UmuD is a subunit of DNA polymerase V, the bacterial enzyme that copies past DNA damage. Its binding site here is a largely hydrophobic surface of beta strands, bordered by loops and acidic side chains.

Target sequence: MGERAYRGDETTGFQSPAQDHIEAVPDLTELLELRRPQRYAVRVKGNGLRARGIHSGDILVVNSDAEPQSGKVCVAFVHGDVLLAVLIEKDGEWWLEPASQPAQPMGEDTEVWAMIAALVRTDV

Starting minibinder, 81 residues: SAEKYRRVFEDLAEALERMVEETGDENAERLKEFIRDFAEREGPSEDNYAVIKRAILEFLSEYKGDKAYFRELLRIARRGR

Co-folded model of the target and the binder:
């Protein structure tokens, strides 16, 4: 049984000064859906995407069944290499911008393998 | 469908078998055996295709040989999307 009806009667409230707060978080395995075969962790090697906040040694959770999203990072196969790249939709076409290569339209030798779902950095 | 995944698993294993015959690559042999054993045990499905894709990513991320094999494996794997 819901309690939503009484929420509308609160007309005043005390607001504390802004402060940093913490709260309990769920099991990380559940939060990141790591039991699904489409979700798994990879380690970043290199700093080509440092401008996007991704550092060498970071752990990325990828999702191999996620829908492509423009402006987001993916794991891609690019001309015989496995790379991180920014996926960009431009004029109705998809482009890949690998960290170590110029942006290029997607074609025969390129493939988005998985989108990035989360970043974990342990040495903070 | 399950039928497209079954065909993809079979074609990946065949391509890896040719690669093993031509190069002797032990990692390719292990991947081939994994795919055949996994496909027989678990059957074709979208979830099981995701498991195979992860194994392919791990293999290709460490692969140092002729890129023609890399491209062939990727071409086959695309058909499961």
């Amino acid at each position: 049984m819901g309690e939503r009806a009484y929420r509308g009667d609160e007309t005043t409230g005390f607001q504390s000064p802004a402060q940093d707060h913490i709260e309990a978080v769920p099991d990380l395995t559940e939060l990141l859906e790591l039991r699904r075969p489409q979700r798994y962790a990879v380690r970043v090697k290199g700093n080509g995407l440092r401008a996007r906040g991704i550092h060498s040694g970071d752990i990325l959770v990828v999702n191999s069944d996620a829908e492509p999203q423009s402006g987001k990072v993916c794991v891609a196969f690019v001309h015989g290499d496995v790379l991180l790249a920014v996926l960009i939709e431009k004029d109705g076409e998809w482009w890949l911008e690998p960290a170590s290569q110029p942006a290029q339209p997607m074609g025969e030798d390129t493939e988005v393998w998985a989108m990035i779902a989360a970043l974990v950095r342990t040495d903070v | 469908s399950a039928e497209k995944y079954r065909r993809v698993f079979e074609d990946l294993a065949e391509a890896l078998e040719r690669m093993v015959e031509e190069t002797g690559d032990e990692n390719a042999e292990r991947l081939k055996e994994f795919i055949r054993d996994f496909a027989e045990r678990e059957g074709p499905s979208e979830d099981n295709y995701a498991v195979i894709k992860r194994a392919i990513l791990e293999f290709l991320s460490e692969y140092k040989g002729d890129k023609a094999y890399f491209r062939e494996l990727l071409r086959i794997a695309r058909r499961g999307r």

Binder helix 3 runs from the target's Pro37 loop across Tyr40, Phe77, Val82 and Trp113, while helix 4 reaches the target's Asp81, Asp109 and Glu111. All structures and effects on binding described here come from computation, and none from measurement. Each step makes one or two swaps in the baseline, the best design so far.

## Step 1: E46D and L74M

Together, E46D and L74M leave predicted binding about the same, and neither is kept. In helix 3, Glu46 only grazes target Gln38, whereas Asp46 rests against Pro37. In helix 4, the flexible Met74 keeps leucine's contact with target Phe77 but trades Trp113 for Glu111.

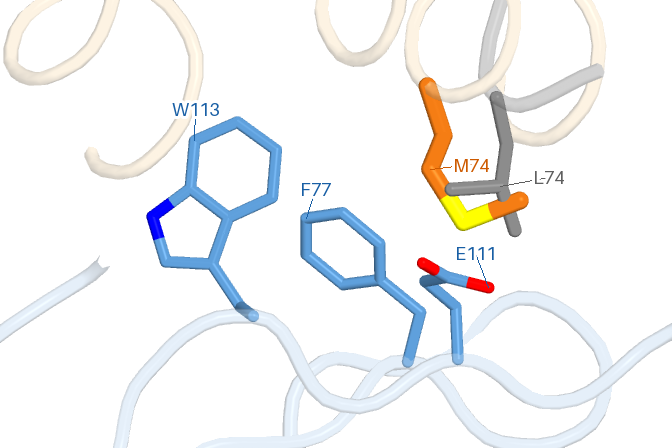
L74M beside Phe77, Glu111 and Trp113, with the old side chain gray, the new one orange and target residues blue. Only one of the repeated predictions is pictured each time, with dashes for its possible hydrogen bonds; the text goes by what most predictions agree on, which may be fewer bonds.

## Step 2: D47W

D47W makes little difference to predicted binding, so the baseline stands. Asp47, in helix 3, lies against target Pro37 and hydrogen-bonds to Gln38. The tryptophan cannot be placed reliably, which leaves the result unexplained.

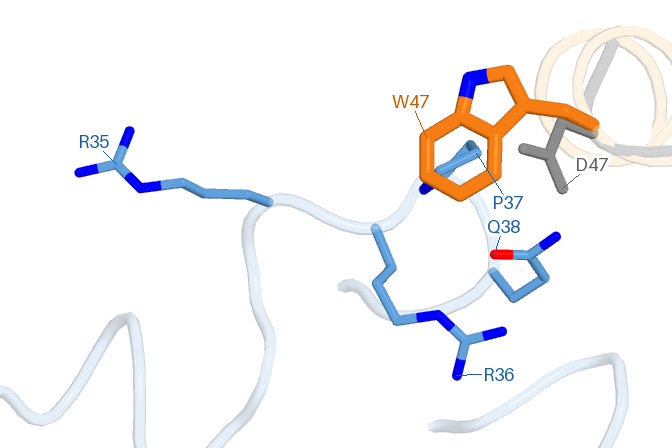
D47W, laid onto the earlier design's pose, near target Pro37 and Gln38.

## Step 3: R54P and L60Y

The helix 3 swaps R54P and L60Y are predicted to impair binding and are dropped. Arg54 originally touches target Tyr40, and Leu60 touches Phe77, but the placement of both replacements is uncertain. Proline may disrupt the helix, or tyrosine may crowd the interface; the pair cannot separate these possibilities.

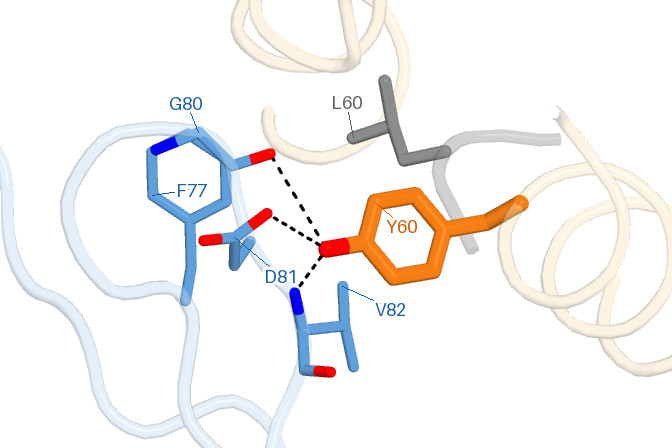
L60Y with target Phe77, Gly80, Asp81 and Val82.

## Step 4: A50Y and R54I

With A50Y and R54I, predicted binding holds level, and the starting design remains the baseline. In helix 3, Tyr50 keeps alanine's contacts with target Pro37 and Gln38, reaches Ser64 and hydrogen-bonds to Asp65. Ile54 meets target Tyr40, as arginine does. A gain from one swap could be masking a loss from the other.

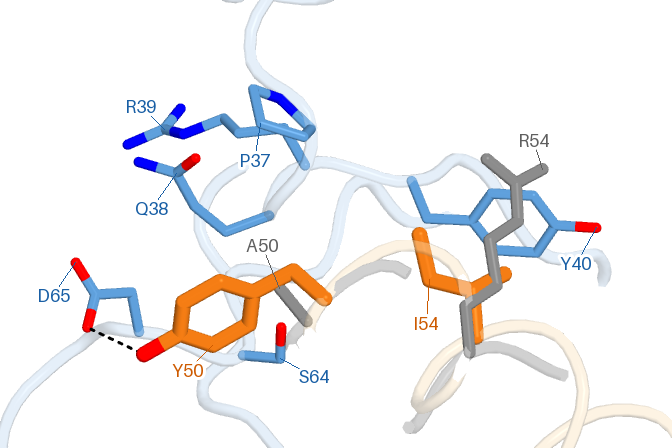
A50Y and R54I with target Pro37, Gln38, Tyr40, Ser64 and Asp65.

## Step 5: L60A

L60A is predicted to improve binding greatly and enters the baseline. Alanine still touches target Phe77. Elsewhere, binder Lys53 gains backbone hydrogen bonding with target Trp113, and binder Leu57 reaches Val75, although the binder loses Lys67's hydrogen bond to Gly80 and Phe70's contact with Asp81. The smaller side chain probably lets helix 3 settle more snugly against the strands.

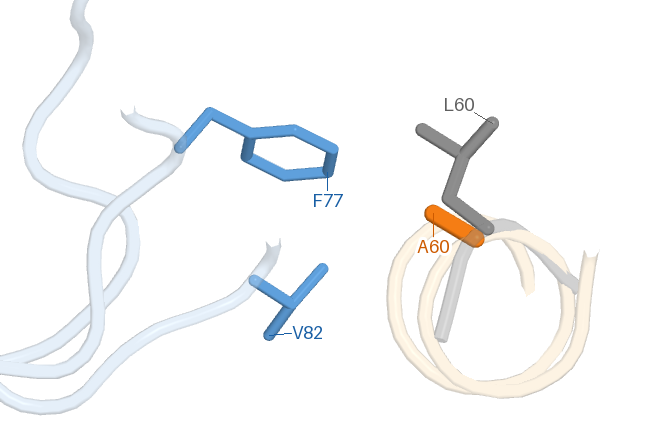
L60A beside target Phe77 and Val82.

## Step 6: E46R and A50F

Combining E46R with A50F improves predicted binding, and both are carried forward. Arg46 forms a salt bridge with target Asp65, which glutamate's charge would repel. Phe50 extends beyond target Pro37 and Gln38 to cover Ser64 and Asp65. Either swap or both may supply the gain, which survives the loss of some contacts made by binder Asp47 and Arg78.

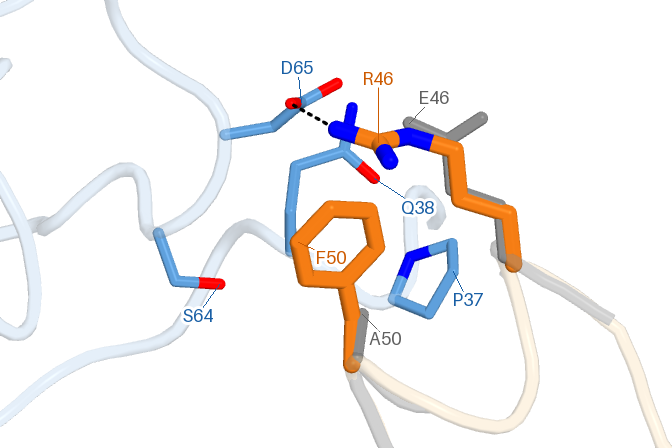
A50F and E46R with target Pro37, Gln38, Ser64 and Asp65.

## Step 7: D47L and K67R

D47L plus K67R is predicted to impair binding, so neither is retained. Leu47 still touches target Pro37, and Arg67, in helix 4, preserves lysine's contact with Gly80 and salt bridge to Asp81. However, binder Phe70 parts from target Phe77, and binder Leu74 from Glu111. Helix 4 may shift, though which swap is responsible is unclear.

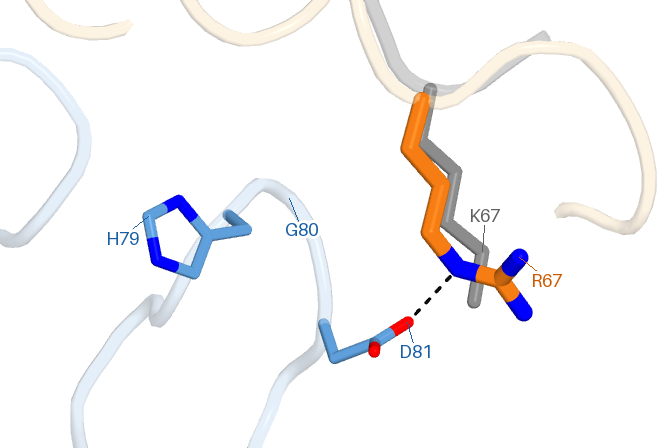
K67R beside target His79, Gly80 and Asp81.

## Step 8: L74V

L74V is predicted to improve binding and joins the baseline. Valine touches target Phe77, Glu111 and Trp113, just as leucine does. Its shorter side chain seems to let helix 4 draw closer: binder Arg71 now rests against target His79 and Asp109, and binder Arg75 gains a salt bridge to Asp109.

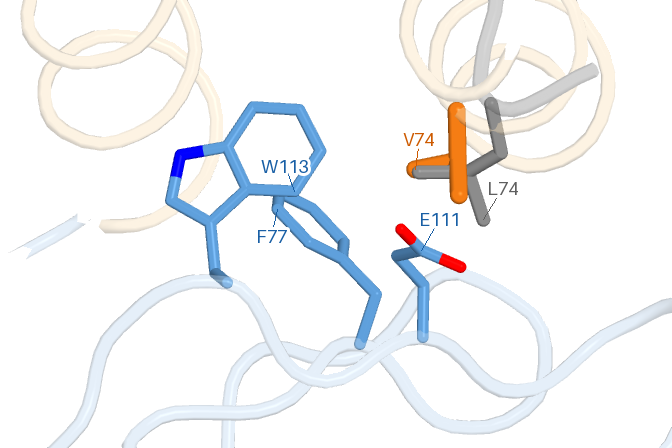
L74V among target Phe77, Glu111 and Trp113.

## Step 9: A60L

Restoring leucine with A60L impairs predicted binding, and Ala60 stays. Either residue touches target Phe77, but with leucine the binder loses a Lys53 backbone hydrogen bond to Trp113, Val74's contact with Trp113 and Arg71's with His79. New contacts from binder Lys53 and Phe70 apparently do not compensate. As in step 5, bulk here seems to hinder the overall fit.

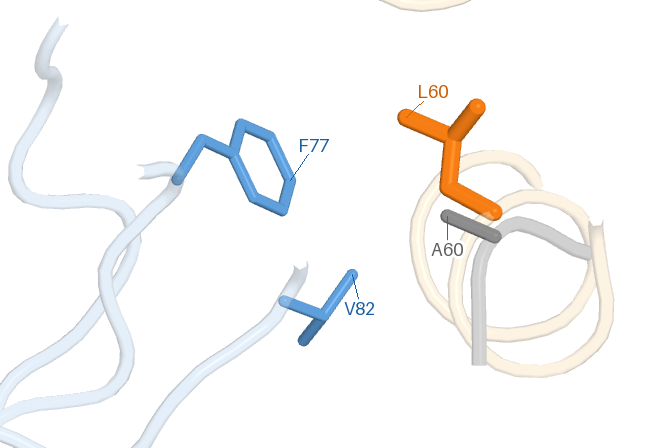
A60L beside target Phe77 and Val82.

## Step 10: K67Y

K67Y is predicted to impair binding severely and is discarded. Tyrosine touches target His79 and Gly80 and hydrogen-bonds to Asp109, but gives up lysine's salt bridge to Asp81. Binder Arg71 also loses its packing against His79 and Asp109, and binder Val74 leaves Trp113. The likely costs are a missing charge and a ring that intrudes on its neighbor.

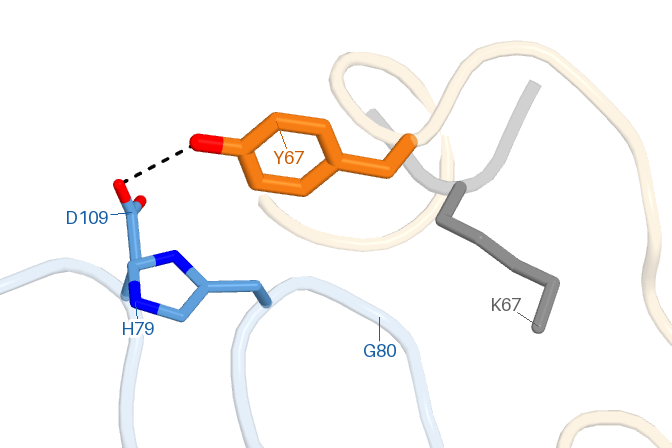
K67Y near target His79, Gly80 and Asp109, with the old binder laid onto the new pose.

## Step 11: K53R and F70V

After K53R and F70V, predicted binding is essentially unchanged, and neither swap is adopted. Arg53, in helix 3, reproduces lysine's packing and hydrogen bonding with target Trp113. Val70, in helix 4, touches target Phe77 and Gly80 as phenylalanine does. The preserved contacts probably account for the tolerance.

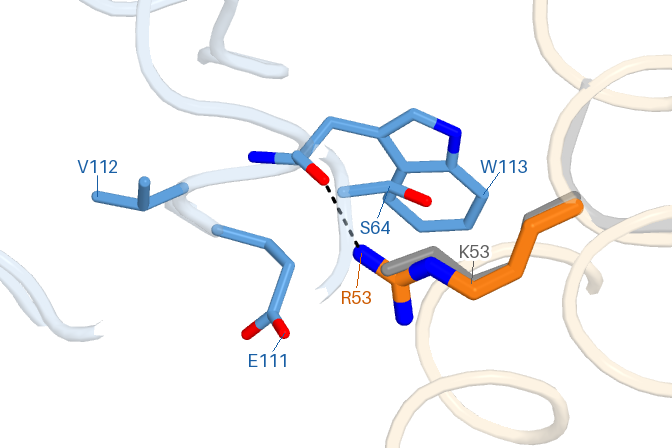
K53R with target Ser64, Glu111, Val112 and Trp113.

## Step 12: R54I

On its own, R54I is predicted to impair binding, so Arg54 remains. Isoleucine still meets target Tyr40, while the distant salt bridge between binder Arg75 and target Asp109 disappears. Arginine's long, flat-tipped side chain may suit the aromatic ring better. This fits the idea that Tyr50 offsets a cost in step 4, although the baselines differ.

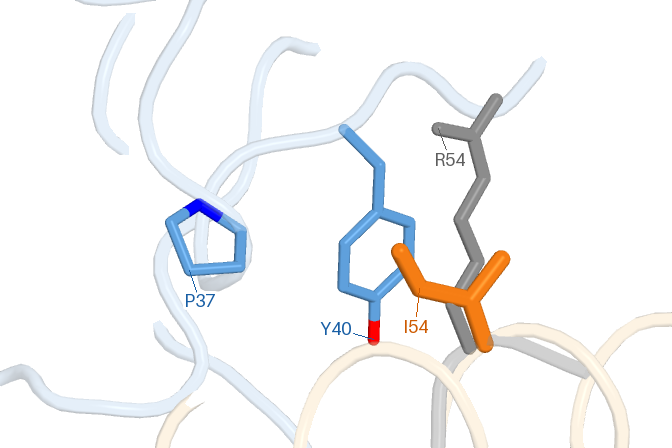
R54I beside target Pro37 and Tyr40.

## Step 13: L57W

L57W sharply impairs predicted binding and is set aside. From helix 3, Leu57 nestles among target Tyr40, Val75, Phe77, Val82 and Trp113. Tryptophan reaches Val42 but loses Val75, Phe77 and Val82, and binder Lys53, Phe70 and Arg75 also give up contacts. The large ring appears not to fit this central hollow.

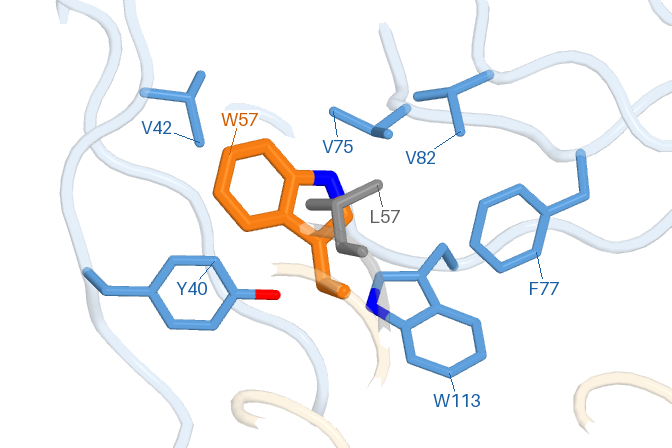
L57W among target Tyr40, Val42, Val75, Phe77, Val82 and Trp113.

## Step 14: I56L and R71A

The pair I56L and R71A is predicted to impair binding greatly, and the baseline is retained. Leu56, in helix 3, keeps isoleucine's contact with target Trp113. Ala71 has no lasting target contact, forfeiting arginine's hold on His79 and Asp109, and binder Lys53, Leu57 and Ala60 lose contacts too. Removing the arginine is a plausible cause, but I56L may contribute.

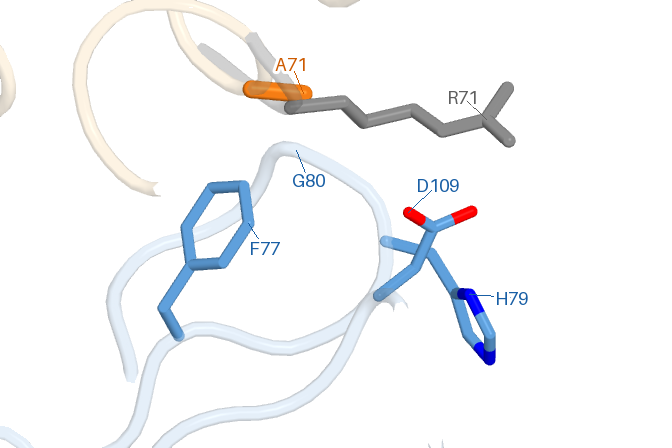
R71A with target Phe77, His79, Gly80 and Asp109.

## Step 15: F50I

F50I impairs predicted binding, so phenylalanine is kept. Isoleucine retains target Pro37, Gln38 and Asp65 but misses Ser64, and binder Asp47 slips off Pro37. A broad ring probably spans these loops better than a short, branched side chain.

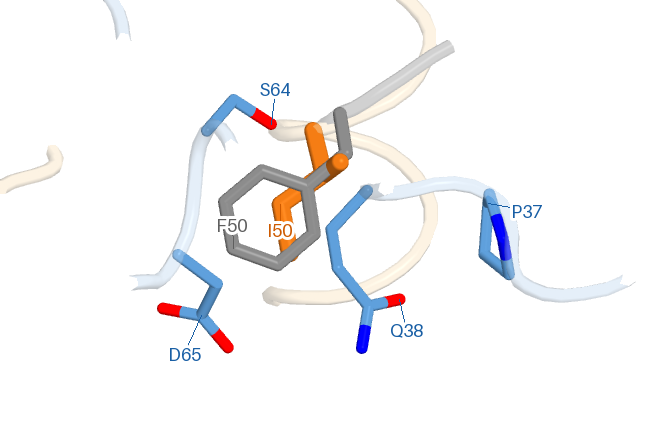
F50I with target Pro37, Gln38, Ser64 and Asp65.

## Step 16: R71Y

R71Y has no clear effect on predicted binding and is not carried forward. Tyrosine gives up the salt bridge to target Asp109 but keeps His79 and adds Gly80. Packing against this loop can apparently stand in for the charge pair.

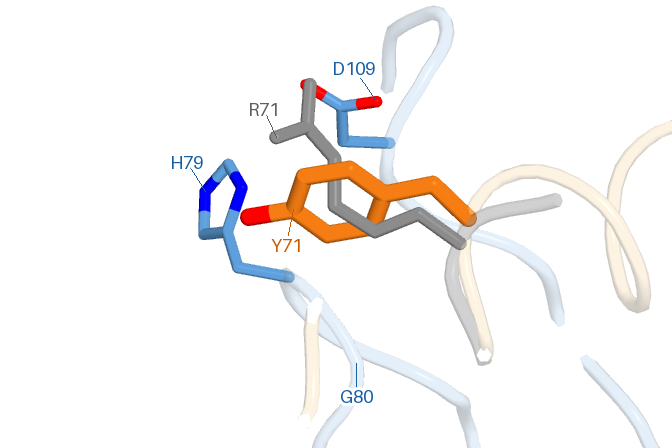
R71Y beside target His79, Gly80 and Asp109.

## What UmuD wants from a binder

The best design is the baseline set in step 8. It carries E46R, A50F, L60A and L74V, has a confidently modelled interface, and is predicted to bind far better than the start.

Final sequence: SAEKYRRVFEDLAEALERMVEETGDENAERLKEFIRDFAEREGPSRDNYFVIKRAILEFASEYKGDKAYFRELVRIARRGR

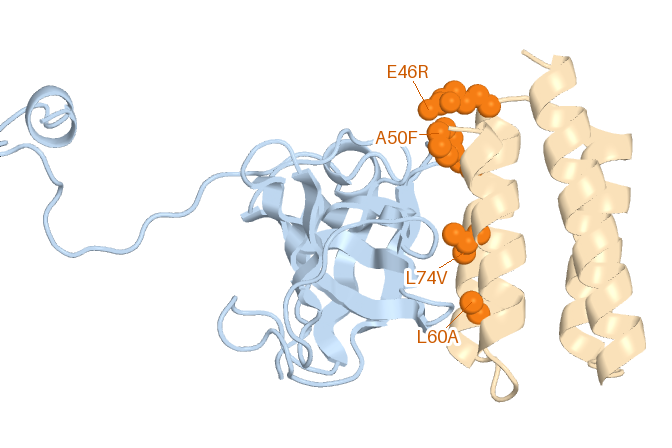
The final complex, with the target pale blue, the binder pale orange and side chains that differ from the start as orange spheres.

At the hydrophobic center, the predictions favor modest side chains on the binder: leucine at 57, alanine at 60 and valine at 74, around target Phe77 and Trp113. Binder Lys53 adds hydrogen bonding with Trp113, a role arginine also appears able to fill. Toward the edge there is room for an aromatic ring at 50, spanning the target's Pro37 and Ser64 loops, and arginine is preferred to isoleucine at 54, against target Tyr40.

Around the acidic rim, the favored design places positive charges: binder Arg46 faces Asp65, Lys67 faces Asp81, Arg71 and Arg75 face Asp109, and Arg78 and Arg81 face Glu111. Of these positions, only 67 and 71 are varied alone, and tyrosine is tolerated only at 71.

The predictions argue against tryptophan at 57, leucine at 60, tyrosine at 67 and isoleucine at 50. Proline at 54 and alanine at 71 are also suspect, though seen only in paired swaps. A swap is best judged across the whole interface, because a side chain can keep all its own contacts while changing those of its neighbors.